# Nanobody substitutions against a glutaredoxin family protein

Target, a glutaredoxin family protein from an Actinomycetota bacterium: MGTTPPVTVYSLTTCGWSRKAKDYFRQRGIEAFVIEYDTAGPALQQKMSAEMRKEGADGFPFVRIGGRVVKGYDPAAYDRLLRGA

Starting nanobody, numbered sequentially rather than by an antibody scheme: QVQLQESGGGLVQAGGSLRLSCAASGNTDNIYLMGWYRQAPGKERELVASISFDGSTLYADSVKGRFTISRDNAKNTVYLQMNSLKPEDTAVYYCAALAGKNPKFFGIFESAYNYWGQGTQVTVSS

Here is the predicted structure of the unmutated complex.
């Protein structure tokens, strides 16, 4: 059964914490949908920023697992949300 | 507590260069992110550049290729080298820092920073 919830990662290409978050999912065989904020065009950056502000997040990585947001690199939180899905 | 003091602002002709410095003092052992924001009259304050303790950087599109942020961890000082200055770079430049617990993230909004400098004026004449 495909039990892995959808994962989206908003990332900065130059951010070590963003890289660690991407590596976390890659190492577990989870295909995350990654958007690099620092290479996105202005319109997409605005949409990403609006979403982040709505969720109370103010930095990267911004990780959505299913319907829940984790602010920053927090593998324990990722583990909990992946198991509870 | 952390205090931030900007220096290096001034008047410069278009095409010229300036280097801003932001010296952090007080309890500086736990500074994880520092950055520069700017505000022109009648406009919102905007990110210019930021740098984390591990050396990761982010630049606003409008300054990429012209401005360089760097950090001297031994001096708790952040620099903004501003080259090829344009009149639209005219603004008050503010230093900001995130200090305390390591947040394991790179902040981009003003709300990510808990300490702010008083600002330094940069004026670029044509």
């Amino acid at each position: 059964m495909g039990t892995t919830p959808p994962v989206t990662v908003y990332s900065l290409t130059t951010c070590g914490w963003s890289r660690k978050a991407k590596d976390y999912f890659r190492q577990r065989g989870i295909e995350a949908f990654v958007i690099e904020y620092d290479t996105a065009g202005p319109a997409l950056q605005q949409k990403m920023s609006a979403e982040m502000r709505k969720e109370g997040a103010d930095g990267f990585p911004f990780v959505r697992i299913g319907g829940r947001v984790v602010k920053g690199y927090d593998p324990a939180a990722y583990d909990r949300l992946l198991r509870g899905a | 507590q952390v205090q931030l003091q900007e220096s290096g602002g001034g008047l410069v002709q278009a095409g010229g260069s300036l280097r801003l410095s932001c010296a952090a003092s007080g309890n500086t052992d736990n500074i994880y992110l520092m950055g520069w924001y700017r505000q022109a009259p009648g406009k919102e304050r905007e990110l210019v550049a930021s740098i984390s303790f591990d050396g990761s950087t982010l630049y606003a599109d409008s300054v990429k290729g012209r401005f360089t942020i760097s950090r001297d961890n031994a001096k708790n000082t952040v620099y903004l080298q501003m080259n090829s200055l344009k009149p639209e770079d005219t603004a008050v430049y503010y230093c900001a820092a995130l200090a305390g617990k390591n947040p394991k993230f790179f902040g981009i909004f003003e709300s990510a920073y808990n300490y702010w400098g008083q600002g330094t004026q940069v004026t670029v004449s044509s």

All structures and binding outcomes described here were predicted by computation, and none was measured.

## Candidate 1: I108L

In the binder's CDR3, Ile108 lay against the target's Tyr37 and Phe60 and shared a backbone hydrogen bond with target Asp58. Replacing it with leucine was expected to help binding, and this candidate became the template for further substitutions. Leu108 kept the same partners, so the contacts alone did not explain the gain.

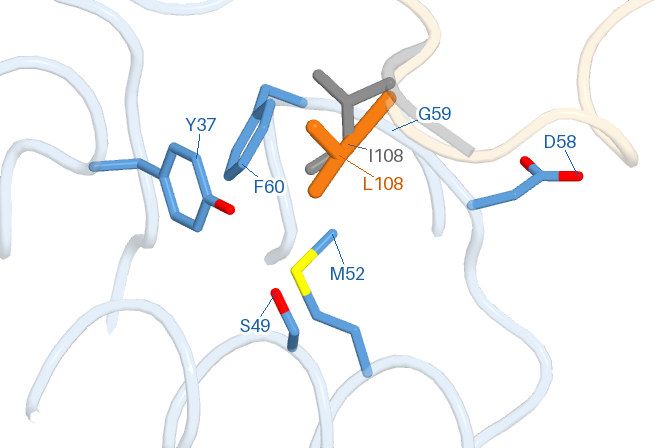
I108L near target Tyr37, Asp58 and Phe60, with the old side chain gray, the new one orange and target residues blue. Only one of the repeated predictions is pictured each time, with dashes for its possible hydrogen bonds; the text follows the consensus of the predictions, so the two can differ.

## Candidate 2: L58I and G107V

The binder's Leu58, in CDR2, touched target Leu12 and Asp38, while Gly107 in CDR3 grazed target Asp58 and Gly59. Together, the substitutions were expected to hurt badly, and the template was kept. No reliable binding arrangement emerged. Valine may have restricted a loop that needed glycine's flexibility, but isoleucine could also have been responsible.

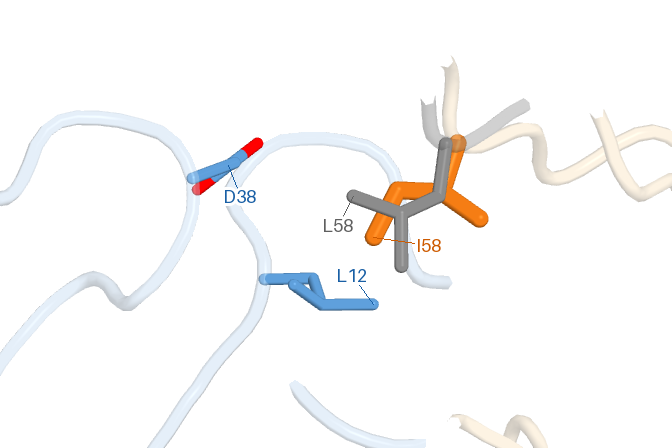
L58I beside target Leu12 and Asp38.

## Candidate 3: F105L

Phe105 in CDR3 rested on the target's Asp58 and Gly59. Leucine here was expected to help and entered the template. It touched target Gly72 instead, while binder Phe109 lost contact with target Ala57. Glycines leave backbone exposed, and a smaller, flexible side chain may have settled against this surface more easily than a rigid ring.

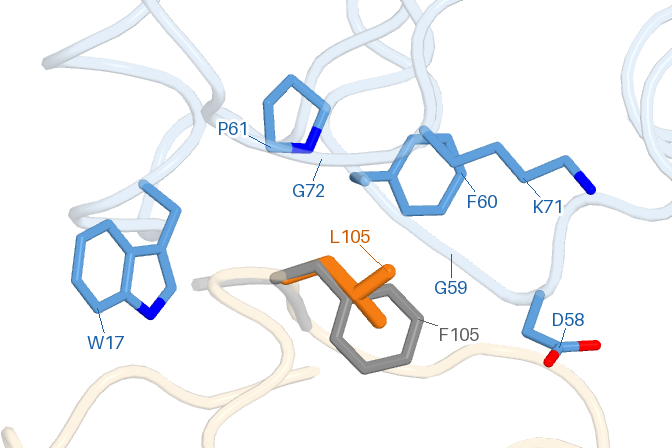
F105L with target Asp58, Gly59, Gly72 and their neighbors.

## Candidate 4: F109T

The ring of Phe109 in CDR3 met the target's helical Ser49, Met52 and Arg53, as well as Asp58, with which it also formed a backbone hydrogen bond. Threonine was expected to hurt severely and was not adopted. The complex could not be modelled with confidence. A short, polar side chain probably could not replace the ring's broad nonpolar surface.

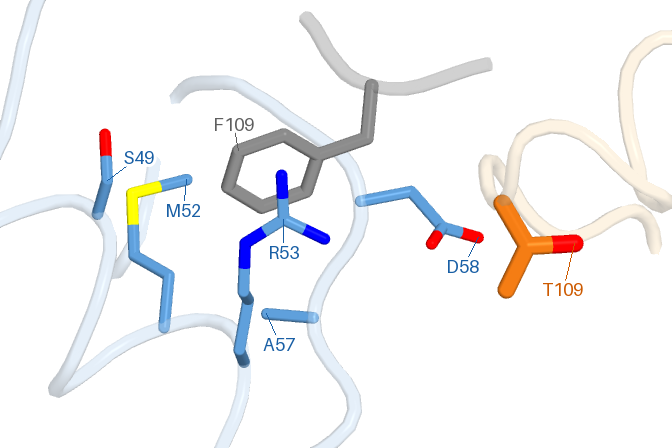
F109T laid onto the earlier design's pose, near target Ser49, Met52, Arg53 and Asp58.

## Candidate 5: L105I and F109I

Binder Leu105 touched target Gly72, and Phe109 occupied its site among target Ser49, Met52, Arg53 and Asp58. Changing both to isoleucine was expected to hurt greatly, so the template stood. Again, the binder's placement was uncertain. Position 109 may have needed a ring's shape as well as hydrophobicity, although the substitution at 105 clouded that inference.

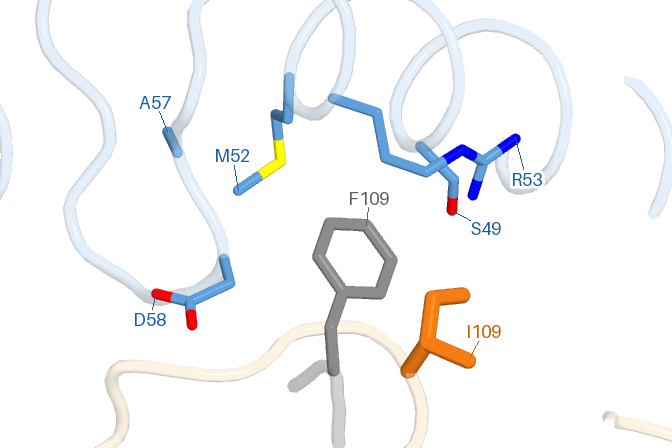
F109I among target Ser49, Met52, Arg53, Ala57 and Asp58.

## Candidate 6: S56V and K104E

Ser56 in CDR2 hydrogen-bonded to the backbone of target Thr14. Lys104 in CDR3 lay against target Trp17 and Tyr73, sharing a backbone hydrogen bond with the latter. This pair was expected to hurt and was set aside.

Val56 touched target Thr14 and Cys15 without the hydrogen bond, and Glu104 kept Trp17 and the backbone bond but no longer rested on Tyr73. Binder Thr57 and framework Lys64 lost their hydrogen bonds to target Thr14 and Asp38, respectively, while binder Leu58 gave up target Leu12 and gained Tyr37. Either the lost polar contacts or the charge reversal could have contributed.

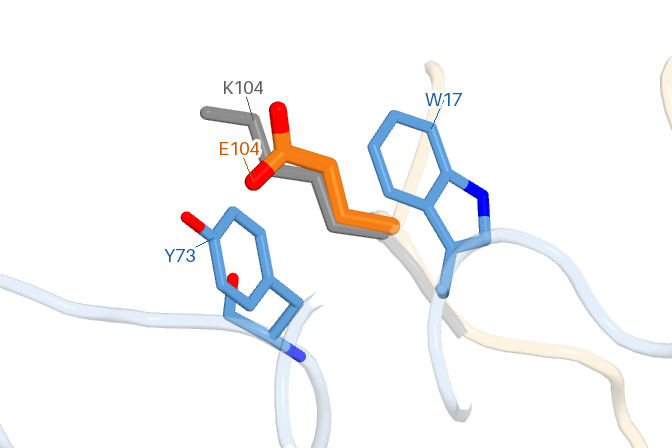
K104E beside target Trp17 and Tyr73.

## Candidate 7: L105F and N114D

Both substitutions fell in CDR3, where Leu105 touched target Gly72 and Asn114 had no consistent partner on the target. The combination was expected to hurt, leaving the template unchanged. Phe105 returned to target Asp58 and Gly59, and Asp114 likewise made no lasting contact. The result agreed with the preference for leucine in candidate 3, though the added charge might also have mattered.

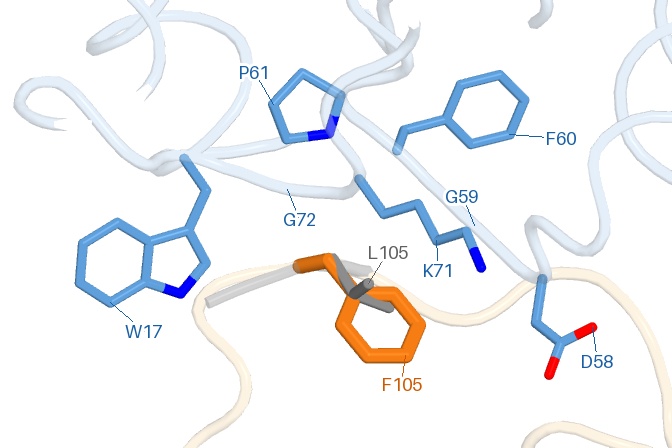
L105F near target Asp58, Gly59 and Gly72.

## Candidate 8: S56D and L108V

Binder Ser56 hydrogen-bonded to the backbone of target Thr14, while Leu108 touched target Tyr37 and Phe60 and bonded through its backbone to Asp58. These substitutions were expected to help, and both passed into the template.

Asp56 lay against target Thr14 and Cys15 and hydrogen-bonded to the backbone of Gly16. Val108 kept Phe60 and the Asp58 bond but lost Tyr37. Binder Leu105 also reached target Gly59, and binder Ala112 gained a backbone hydrogen bond to target Asp58. Aspartate often suits the exposed backbone NH groups at the start of a helix, where Gly16 sat, but neither substitution could be credited separately.

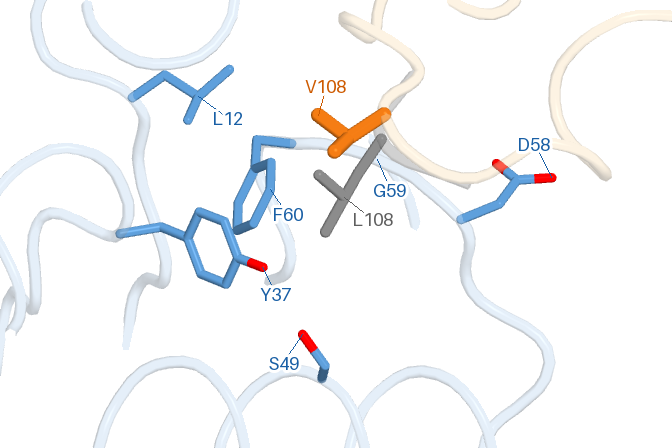
L108V near target Tyr37, Asp58 and Phe60.

## Candidate 9: K104L and L105F

Binder Lys104 rested on target Trp17 and shared a backbone hydrogen bond with Tyr73, while Leu105 touched target Gly59 and Gly72. The pair was expected to hurt substantially and was dropped. Leu104 preserved lysine's contacts, but Phe105 shifted to target Asp58 and Gly59, and binder Ala112 lost its bond to Asp58. The ring may again have fitted less well, and removing lysine's charge may have added to the cost.

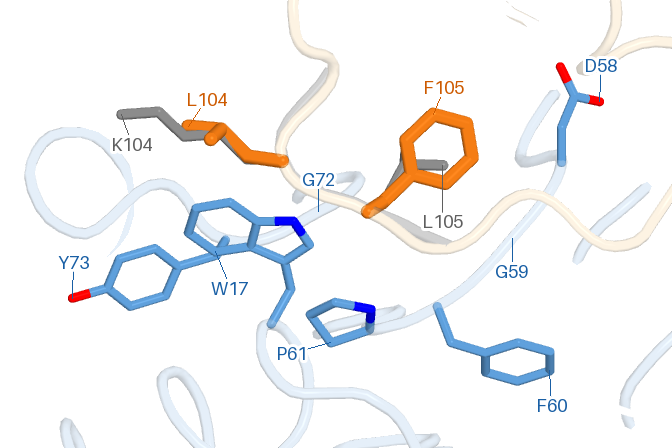
K104L and L105F near target Trp17, Asp58, Gly59, Gly72 and Tyr73.

## Candidate 10: N102S and S111D

In CDR3, Asn102 only brushed target Trp17, and Ser111 made similarly light contact with target Asp58. Changing them was expected to hurt considerably, so the template remained. Ser102 had no regular contact, and Asp111 stayed at the edge of Asp58. These small differences explained little, although repulsion between the neighboring aspartates was plausible.

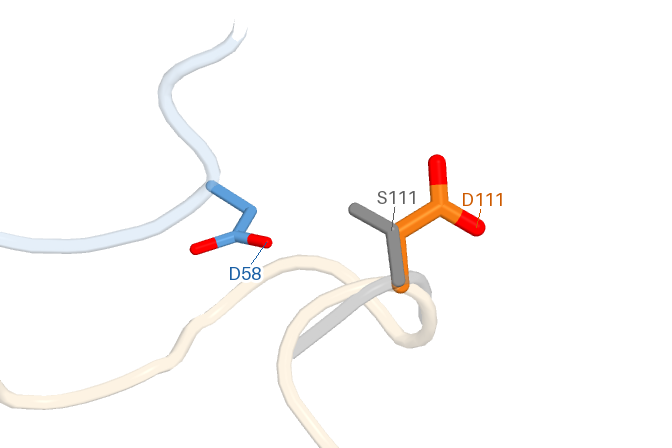
S111D beside target Asp58.

## Candidate 11: G107N and S111G

Binder Gly107 skimmed target Asp58 and Gly59, and Ser111 skimmed Asp58. This combination was expected to hurt badly and was not retained. The new residues made the same faint contacts, but binder Leu105 lost target Gly59 and binder Ala112 lost its bond to Asp58. Removing one glycine and introducing another may have altered the loop's preferred shape.

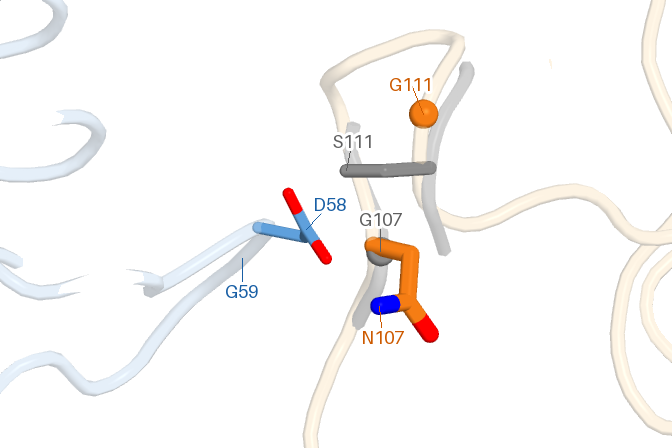
G107N and S111G beside target Asp58 and Gly59.

## Candidate 12: F109W

Binder Phe109 sat against target Ser49, Met52, Arg53 and Asp58. The larger tryptophan was expected to hurt greatly, and phenylalanine stayed. Trp109 kept the backbone bond to Asp58 and reached target Tyr37 and Phe60, but lost Arg53, while binder Asp56 lost contact with target Thr14. The bulkier ring probably had to sit differently, suggesting that fit mattered more than extra surface.

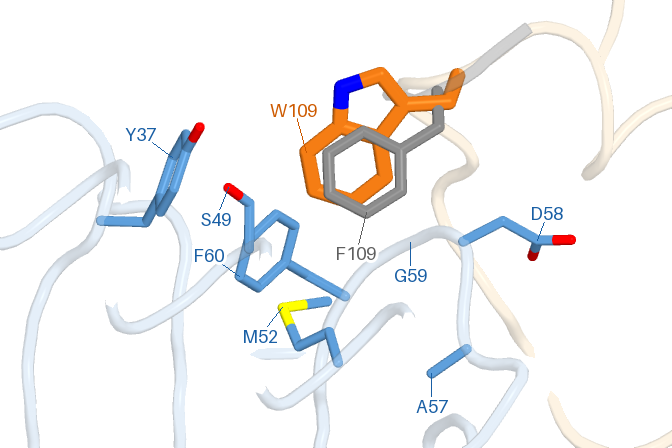
F109W among target Tyr37, Ser49, Met52, Asp58 and Phe60.

## Candidate 13: F106Y

Phe106 in CDR3 lay on target Leu12 and Cys15 and formed a backbone hydrogen bond with target Phe60. Tyrosine was expected to make little difference, and the template kept phenylalanine. Tyr106 reproduced all these contacts. The shared ring apparently did the work, with the hydroxyl tolerated but adding no evident benefit.

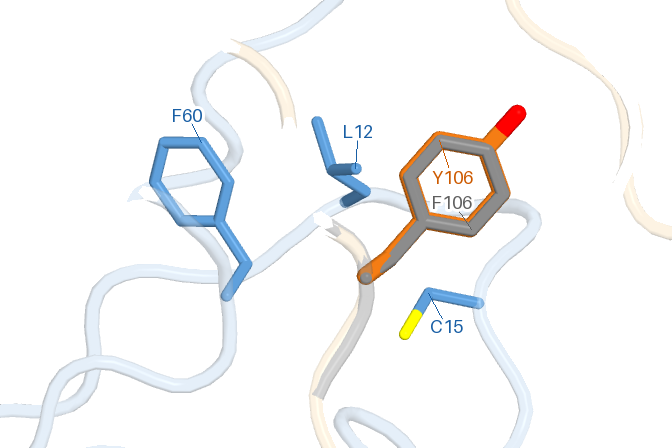
F106Y near target Leu12, Cys15 and Phe60.

## Candidate 14: D56L

Binder Asp56 touched target Thr14 and Cys15 and hydrogen-bonded to the backbone of Gly16. Leucine was expected to hurt severely and was rejected. It still touched Thr14 and Cys15, but its side chain could not form a hydrogen bond. Binder Thr57 and Ala112 also lost their bonds to target Thr14 and Asp58, and binder Leu105 lost target Gly59. A polar group at 56 therefore seemed to help seat the wider interface.

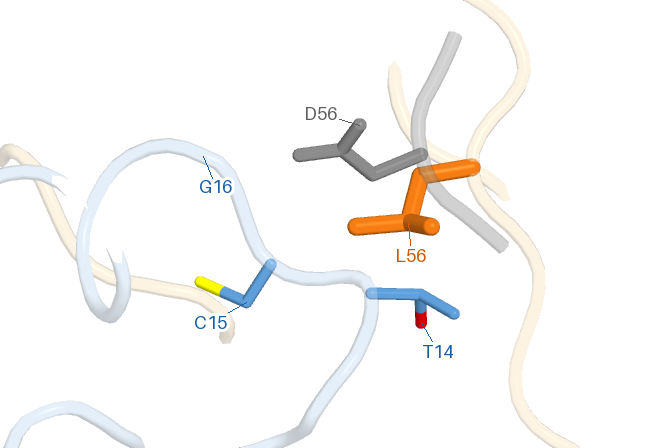
D56L beside target Thr14, Cys15 and Gly16.

## Candidate 15: F109H

Binder Phe109 spanned target Ser49, Met52, Arg53 and Asp58. Histidine in its place was expected to hurt markedly, and the template was unchanged. His109 retained Arg53 and Asp58, including the backbone bond, but lost Ser49 and Met52. Its smaller, more polar ring was probably a poor partner for the methionine side chain.

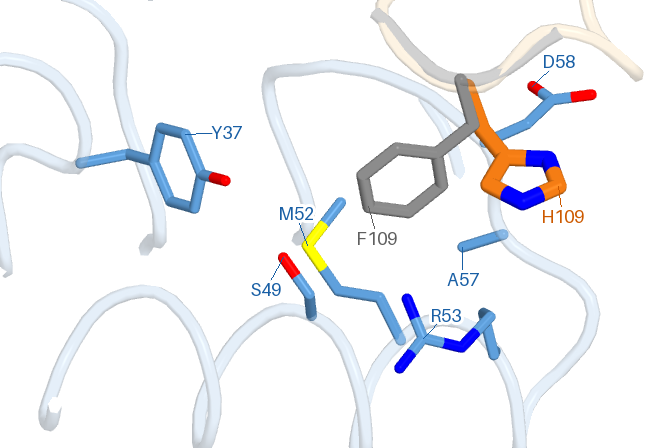
F109H near target Ser49, Met52, Arg53 and Asp58.

## Candidate 16: G107F and A112S

Binder Gly107 lightly touched target Asp58 and Gly59, while Ala112 in CDR3 rested on Asp58 and hydrogen-bonded to it through its backbone. The two substitutions were expected to hurt heavily and were discarded. No dependable complex was predicted. A large ring at 107 may have crowded or distorted the loop, though the effect of Ser112 could not be separated.

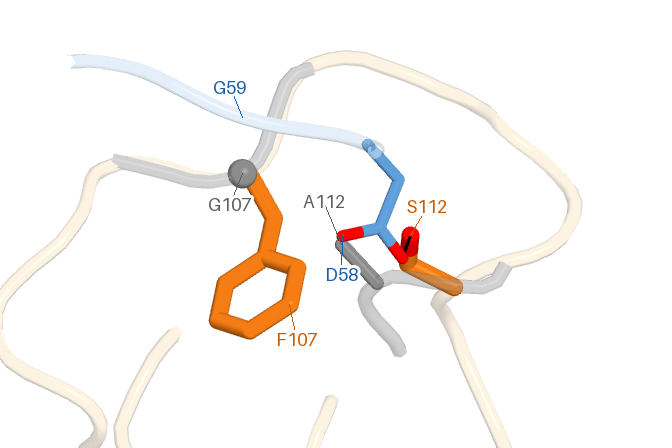
G107F and A112S near target Asp58 and Gly59.

## The resulting design

The best design was candidate 8, which differed from the start by S56D, F105L and I108V. Its interface was modelled confidently, and it was expected to bind far better than the starting nanobody.

Final sequence: QVQLQESGGGLVQAGGSLRLSCAASGNTDNIYLMGWYRQAPGKERELVASISFDGDTLYADSVKGRFTISRDNAKNTVYLQMNSLKPEDTAVYYCAALAGKNPKLFGVFESAYNYWGQGTQVTVSS

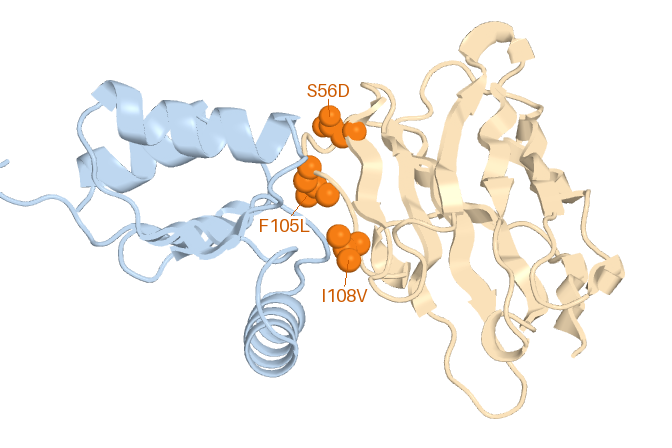
The whole final complex, with the target pale blue, the binder pale orange and the side chains that differ from the start as orange spheres.

## What the predictions favored

CDR3 carried most of the interface, with backbone hydrogen bonds from binder 104 to target Tyr73, from 106 to Phe60, and from 108, 109 and 112 to Asp58. The clearest side-chain preference was phenylalanine at binder 109, against the target's Ser49, Met52 and Arg53, where smaller, larger and more polar replacements all fared much worse. Binder 106 accepted phenylalanine or tyrosine over target Leu12 and Cys15. Leucine was favored over phenylalanine at 105, beside target Gly59 and Gly72. An aliphatic residue suited 108, against target Phe60, with leucine preferred to isoleucine and valine tested only alongside Asp56.

In CDR2, the predictions favored a hydrogen-bonding side chain at 56, with aspartate reaching the backbone of target Gly16, and disfavored a hydrophobic one. Binder Thr57 and Leu58 supported it at target Thr14 and Leu12.

The predictions also favored keeping binder Lys104, Gly107 and Ser111, and avoiding a negative charge beside target Asp58. That evidence was less direct, because those positions were changed only in paired substitutions.